Designing a minibinder against a Streptomyces DUF4232 domain-containing protein

Target, the DUF4232 domain-containing protein: MRVTRKAAALGAATALLAGGMLAGTPAVAAPAAACTGDQLSDTGAERTDSTHVRFTVVVNSGPACELRGFPTVALAGQGSPDRNKPLRVVPRGEARPVLLSVGGTASTVLTFTPVLGEADGYCASGADPTVAPSLVVGVARTGFQVAPSDGGQFALCGDTVRATAFRSP

Starting binder: GKHMSKKELRKYFLENFEDYKKEFYELLKKYGLDDMSEEEKNFLFDVFVVLYVMESLKHGTILDVEENFIEFMKKQ

Structure prediction before any mutation:
């Protein structure tokens, strides 16, 4: 005895069409797209103490977007941001998505190994310190070149920087 | 502790840099704070040693490593 497959197919086809429309399950809003570099402006690199720099971006345009992850960080001169010396980034803590709308901000906190001395800077290791007028901070696949907001230059020892993920206030 | 000039302290800390690194790693183990990458441990030491040297220079003496380690790690 054969059960006719046409009746099952017709029932399945009808259920699919009716089910699709009747299921009317409200879609959970799709996750916001990742922020693009074009949506972001930096608001500066603030030296908060002898070892820390806070780098902040603001969403200047476009739809709400997600920012997630750690920065890249490089030292640079006063010229093109493409001429830079990358630092090795040591992550601090975990990266969580940050949802930002226009006017929303997110920051990473960078920790540098400070230079000792006042007139003659030196490193505790005996290595030579590095001085650079700017950083290039990578976020949303885009590099932002910044000088210290209080003037002067960045000074550090070694080739490593510790960074938090980007976080909102 | 013995009062030392800034030049004497600078020389001492440079000559003993690797010993301070070993001691820092031992203190991480002692306090159960060594569950992190070697890269993170090295970075923490690099910051710690600078702050420790700065404080020792202010006091004109070699400060207690363990007391300064505890205070440093509280802020991390």
């Amino acid at each position: 005895m054969r059960v006719t497959r046409k009746a099952a197919a017709l029932g399945a086809a009808t259920a699919l069409l009716a089910g699709g429309m009747l299921a009317g399950t409200p879609a959970v809003a799709a996750p916001a797209a990742a922020c693009t570099g074009d949506q972001l402006s930096d608001t500066g690199a603030e030296r908060t103490d002898s070892t820390h720099v806070r780098f902040t971006v603001v969403v200047n345009s476009g739809p709400a977007c997600e920012l997630r992850g750690f920065p890249t960080v490089a030292l640079a001169g006063q010229g093109s941001p493409d001429r830079n010396k990358p630092l090795r980034v040591v992550p601090r803590g975990e990266a969580r998505p940050v949802l930002l709308s226009v006017g929303g901000t997110a920051s990473t906190v960078l920790t540098f190994t400070p230079v000792l001395g006042e007139a003659d800077g030196y490193c505790a290791s005996g290595a030579d310190p590095t001085v650079a007028p700017s950083l290039v901070v990578g976020v949303a696949r885009t590099g932002f070149q910044v000088a210290p907001s209080d003037g002067g230059q960045f000074a550090l020892c070694g080739d490593t920087v510790r960074a938090t993920a980007f976080r909102s206030p | 502790g013995k009062h030392m000039s800034k030049k004497e302290l600078r020389k001492y800390f440079l000559e003993n840099f690797e010993d301070y690194k070993k001691e820092f790693y031992e203190l991480l183990k002692k306090y159960g704070l060594d569950d992190m990458s070697e890269e993170e441990k090295n970075f923490l030491f690099d910051v710690f040693v600078v702050l420790y040297v700065m404080e020792s220079l202010k006091h004109g003496t070699i400060l207690d490593v363990e007391e300064n380690f505890i205070e440093f790690m509280k802020k991390q």

All structures and binding outcomes here are computed predictions, and none has been checked by experiment.

Problem. The starting binder is the first template. Its R10, in helix 1, rests against target Y122, and its terminal Q76 hydrogen-bonds to target R92 through the backbone. Is predicted binding impaired by R10I+Q76K?

Solution. Yes, impaired. The variant cannot be placed reliably on the target. Isoleucine may lack the reach to cover the tyrosine ring, and lysine adds positive charge near an arginine.

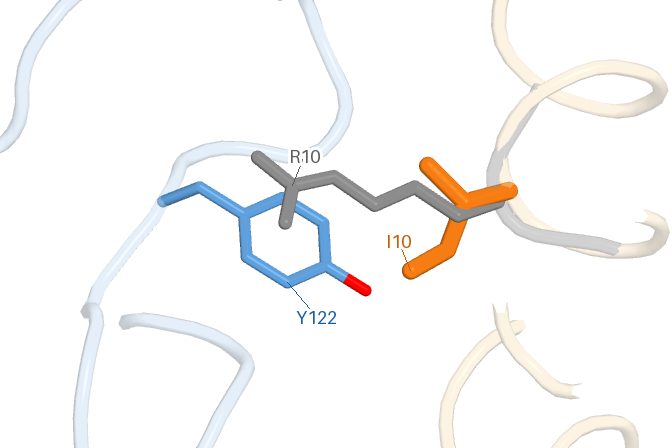
Binder R10I near target Y122, overlaid on the template's pose, with the old side chain gray, the new one orange and target residues blue. Dashes in these pictures mark polar contacts in a single prediction; the discussion ignores those that don't recur across predictions.

Problem. In binder helix 2, E40 forms a salt bridge with target R162, D46 grazes target T113, and F43 nestles among target T111, F112, T160, V161 and R162. Is E40Q+F43W+D46S expected to be affinity-enhancing or affinity-reducing?

Solution. Expected to be reducing, with no dependable pose. Tryptophan may be too large for the phenylalanine's site, though two acidic groups disappear at the same time.

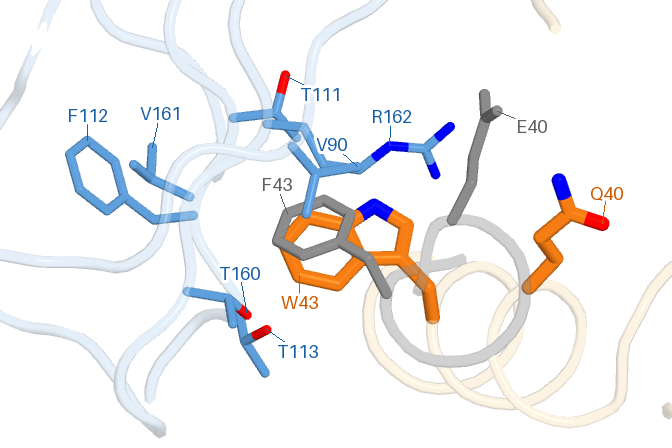
Binder F43W and E40Q beside target T111, F112, T160, V161 and R162.

Problem. Binder E39 pairs with target R88 and leans on target V90, while binder E40 pairs with target R162. Would the E39K+E40R variant be predicted to bind more weakly than the template, or more strongly?

Solution. More weakly, most likely, and its position is uncertain. Both mutations put a positive charge opposite a target arginine, so repulsion is a plausible cause.

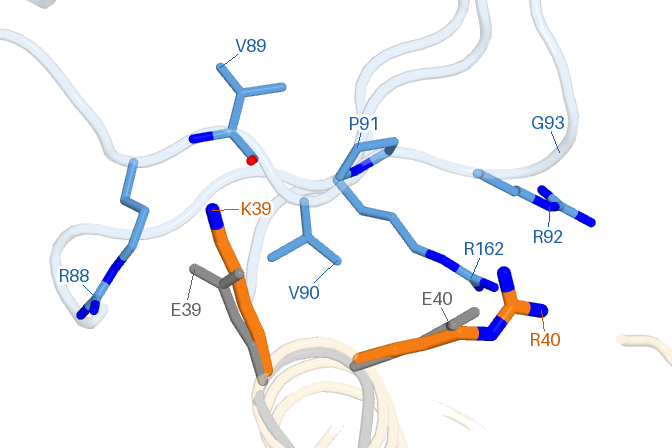
Binder E40R and E39K near target R88, V90 and R162, overlaid on the template's pose.

Problem. Binder R10 lies against target Y122. In helix 2, binder D46 skims target T113, and binder V47 lightly meets target T51, T111, F112 and T113. Would R10M+D46E+V47I be a predicted gain or loss for binding?

Solution. A loss, without a convincing complex. Methionine keeps much of arginine's length but none of its charge, while the other mutations each add a carbon, which might crowd the helix against the target.

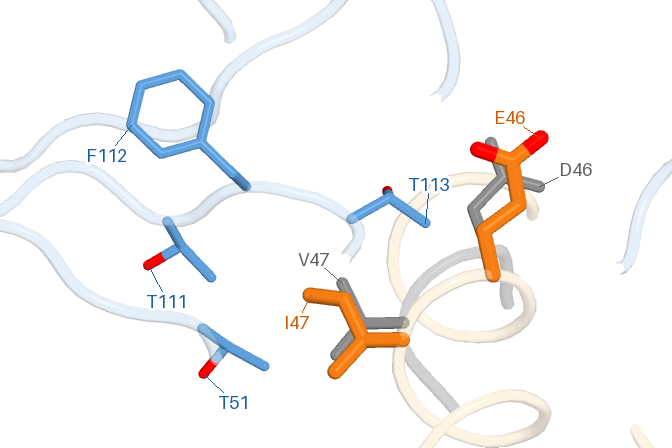
Binder V47I and D46E beside target T51, T111, F112 and T113.

Problem. Binder M54, in helix 2, sits against target L116. Binder K75, at the end of helix 3, brushes target R92, to which binder Q76 makes its backbone hydrogen bond. Does M54L+K75M+Q76K confer improved recognition in the model?

Solution. No, predicted recognition worsens, and the binder finds no settled position. Branched leucine may fit target L116 less well than flexible methionine, but the two terminal mutations could equally be responsible.

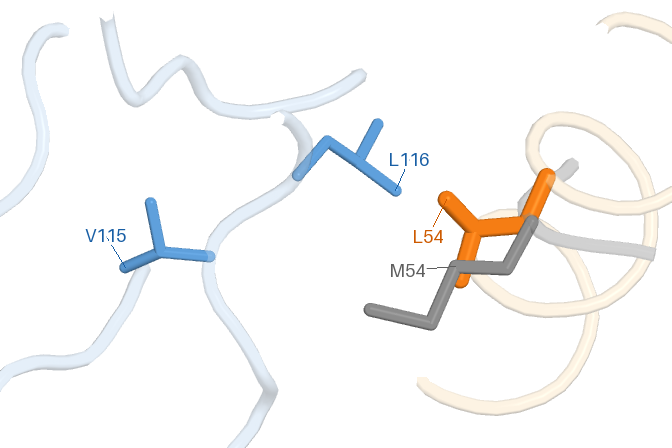
Binder M54L beside target V115 and L116.

Problem. Binder R10 contacts target Y122, and binder E39 contacts target R88 and V90. Is modelled binding impaired by R10Y+E39S?

Solution. Yes, modelled binding suffers, and no trustworthy pose emerges. Serine is too short and lacks the charge to replace the salt bridge. Two tyrosines could stack in principle, but nothing here suggests that they do.

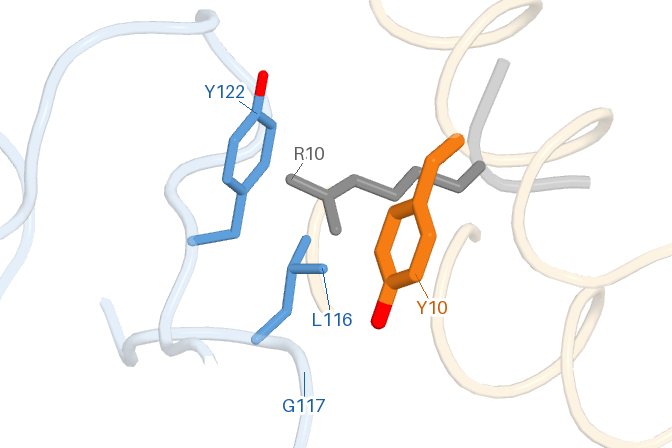
Binder R10Y near target L116, G117 and Y122.

Problem. Binder R10 meets target Y122, binder E39 pairs with target R88, and binder V47 lies just within reach of target T51 and T111 to T113. Is R10K+E39T+V47K expected to enhance affinity or reduce it?

Solution. Expected to reduce it, leaving the docking unresolved. Lysine preserves the charge at position 10, but threonine cannot form the salt bridge, and a lysine at 47 may be costly to bury against uncharged residues.

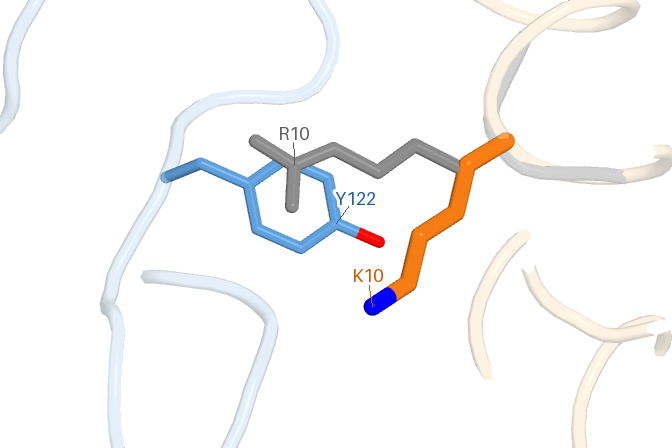
Binder R10K near target Y122, overlaid on the template's pose.

Problem. Along binder helix 2, E39 engages target R88 and V90, M54 lies on target L116, and L57 grazes target Y122. Would the E39I+M54F+L57R variant be predicted to bind more weakly or more strongly?

Solution. More weakly, most likely, with no reliable placement. Isoleucine might suit target V90 but offers nothing to the charge on target R88. The rigid ring at 54 and the new charge at 57 may also contribute.

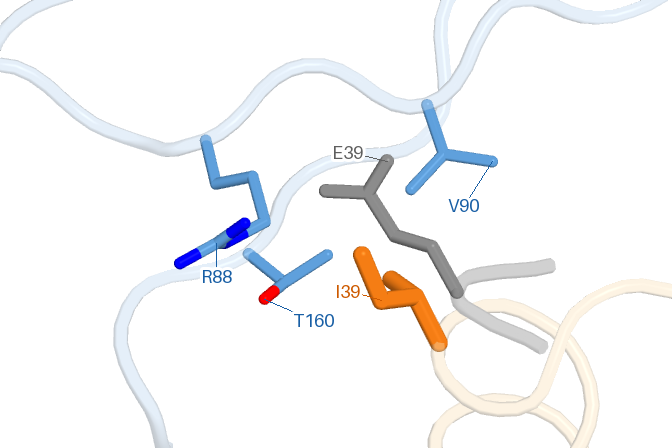
Binder E39I beside target R88, V90 and T160.

Problem. Binder E39 makes its salt bridge with target R88, and binder V49, also in helix 2, has a faint contact with target A124. Would E39Q+V49T be a gain or a loss for computed binding?

Solution. A loss, and the pose is doubtful. Both mutations nearly preserve shape, which points toward chemistry: the missing negative charge at 39, the new hydroxyl at 49, or both.

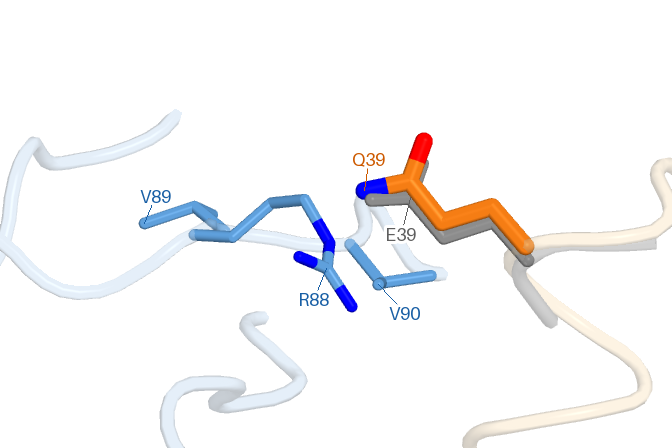
Binder E39Q beside target R88, V89 and V90.

Problem. Binder F43 occupies the patch formed by target T111, F112 and T160 to R162, while binder K75 only skims target R92. Does F43N+K75Y improve predicted recognition of the target?

Solution. No, it worsens, and no credible arrangement appears. Small, polar asparagine probably leaves much of the patch uncovered. That seems a likelier cause than the peripheral mutation at 75.

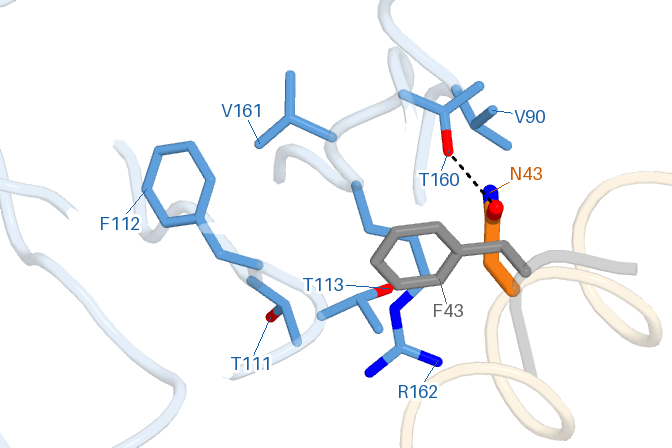
Binder F43N beside target T111, F112, T160, V161 and R162.

Problem. Binder L14, in helix 1, lightly touches the target loop from C123 to G126, and binder E39 meets target R88 and V90. Is predicted binding impaired by L14H+E39F?

Solution. Yes, impaired, with the binder's location left unclear. Phenylalanine can stack against an arginine, but that may be a poor substitute for a charge pair. Histidine also makes the contact with the loop more polar.

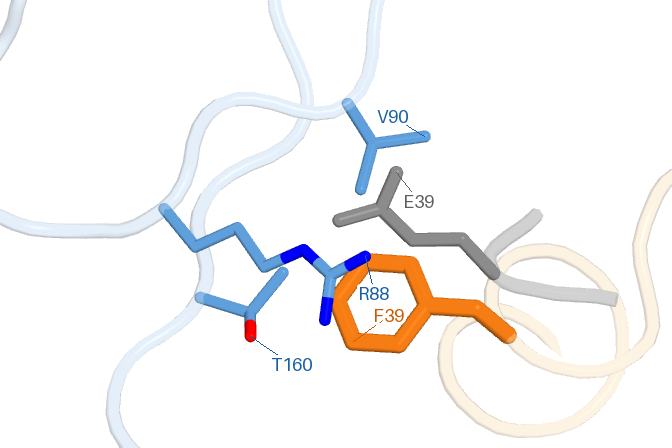
Binder E39F beside target R88, V90 and T160.

Problem. In binder helix 2, F43 covers the patch around target F112 and V161, L44 brushes target R162, and V53 presses on target L116. Is F43Y+L44S+V53W expected to be affinity-enhancing or affinity-reducing?

Solution. Expected to be reducing, and the complex is poorly defined. The tyrosine hydroxyl may find no room or partner, serine removes hydrophobic surface, and tryptophan could crowd target L116. Their effects cannot be separated.

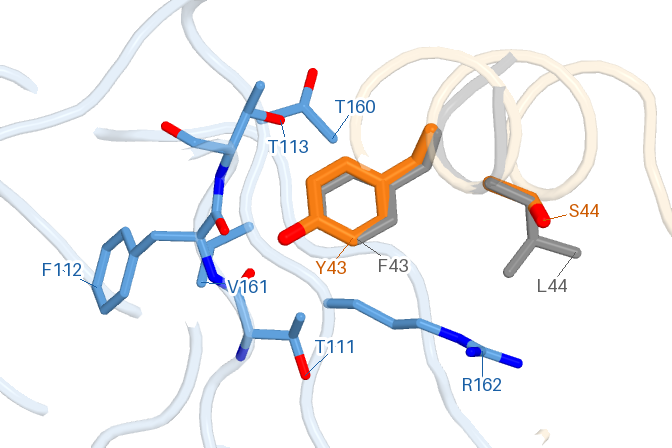
Binder F43Y and L44S near target T111, F112 and T160 to R162, overlaid on the template's pose.

Problem. Binder E40, F43 and L44 all reach target R162, through a salt bridge, close packing and a glancing contact respectively. Would the E40G+F43K+L44I variant be predicted to bind more weakly or more strongly?

Solution. More weakly, most likely, with no believable pose. Lysine replaces a well-packed ring with a positive charge beside the arginine, and glycine may loosen the helix. The template is still the starting binder.

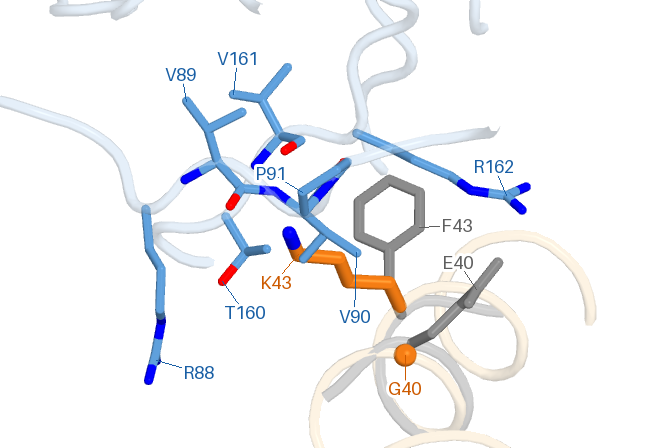
Binder F43K and E40G near target V90, T160, V161 and R162, overlaid on the template's pose.

Problem. Binder E40 is paired with target R162, and binder L57 makes slight contact with target Y122. Would E40S+L57K be a predicted gain or loss for binding?

Solution. A gain, and a large one, so both mutations enter the template. Binder K57 now hydrogen-bonds to target Y122, while binder S40 merely grazes target V90. The new bond may help anchor this end of helix 2, though neither mutation is tested alone. The salt bridge to target R162 appears dispensable, so losing it need not explain the earlier rounds.

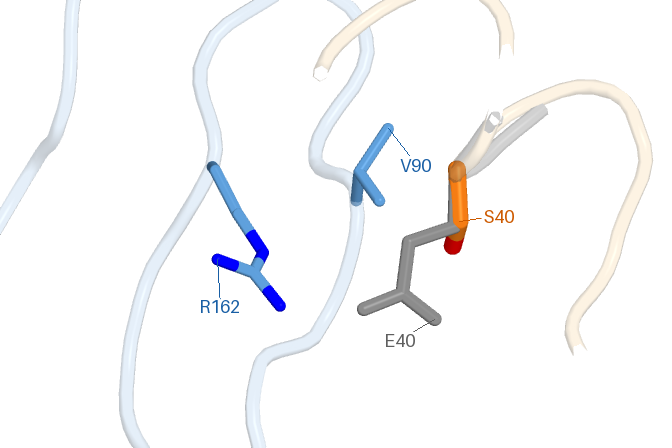
Binder E40S beside target V90 and R162.

Problem. In this template, binder S40 grazes target V90, binder V50 sits against target P114 and L116, and binder K57 hydrogen-bonds to target Y122. Does S40E+V50S+K57L confer improved recognition in the model?

Solution. Yes, predicted recognition improves greatly, and this variant becomes the template. Binder S50 keeps the contact with target P114 but lets go of L116. Binder E40 rests on target V90, and binder L57 only brushes target Y122. Elsewhere, binder V47 gains contact with target T113, binder L51 with target T51, and binder M54 with target P114, while binder L14 slips off target A124.

Positions 40 and 57 are back to their original residues, so V50S is the only difference from the starting binder and accounts for the large predicted gain over it. The smaller side chain probably lets helix 2 settle closer to the target loop, bringing its neighbors into contact.

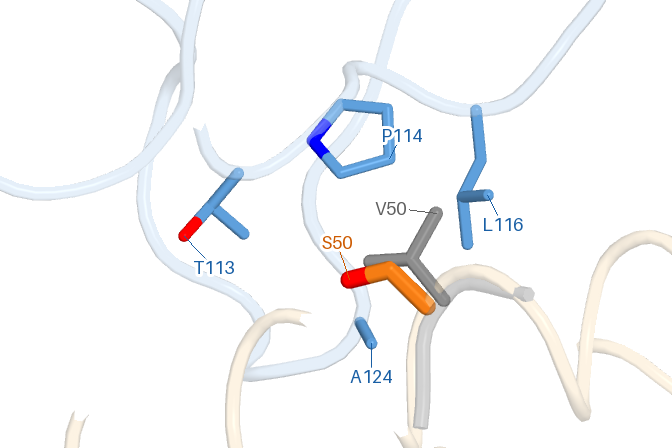
Binder V50S beside target T113, P114, L116 and A124.

Problem. In binder helix 1, R10 lies on target Y122 and F17 on target A124 and S125. Binder V47 now fits against target T51 and T113. Is predicted binding impaired by R10Y+F17A+V47P?

Solution. Yes, severely, and the well-defined pose is lost. Proline probably distorts the middle of helix 2, alanine removes a ring from the target loop, and tyrosine may not replace arginine's contact.

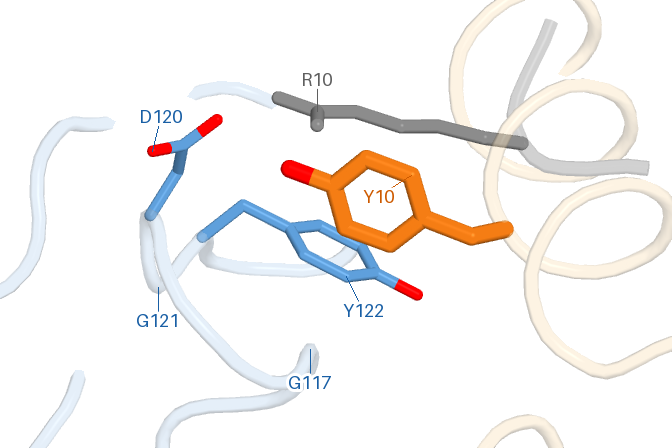
Binder R10Y near target G117, D120, G121 and Y122.

Problem. Binder R10 rests against target Y122, and binder L44 just reaches target R162. Is R10D+L44Y expected to enhance affinity or reduce it?

Solution. Expected to reduce it sharply, with no secure placement. Aspartate is short and brings negative charge toward a target loop that already carries E118 and D120. The bulkier tyrosine at 44 may also interfere.

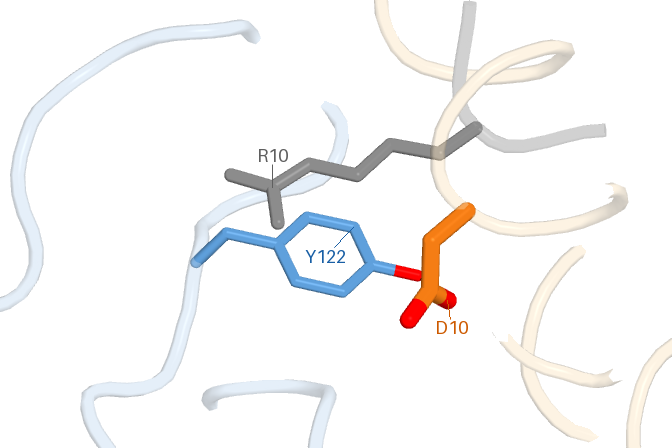
Binder R10D near target Y122.

The best design overall is the starting binder with V50S alone, whose interface is confidently predicted: GKHMSKKELRKYFLENFEDYKKEFYELLKKYGLDDMSEEEKNFLFDVFVSLYVMESLKHGTILDVEENFIEFMKKQ

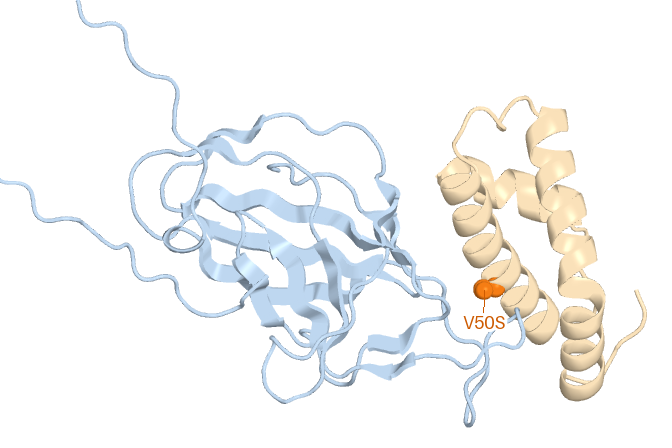
The final complex, with the target pale blue, the binder pale orange and the side chain that differs from the start as orange spheres.

The predictions favor a binder that lays helix 2 closely along the target. The clearest preference is at binder position 50, where small serine suits target P114 better than valine. Around it, the favored design uses medium hydrophobic side chains: V47 and L51 against target T51 and T113, and V53 and M54 against target P114 and L116.

The predictions also favor keeping binder F43 on the patch around target F112 and V161, an acidic E39 opposite target R88, and R10 against target Y122. Every variant altering one of these fares worse, although always alongside other mutations. Binder F17 covers target A124 and S125, and binder Q76 holds target R92 through a backbone hydrogen bond. Positions 40 and 57 look more tolerant, accepting serine and lysine together.

The changes to avoid, on this computed evidence, are positive charges facing target R88 or R162, a larger or more polar residue at binder position 43, an acid at position 10, and proline or added bulk along the contact face of helix 2.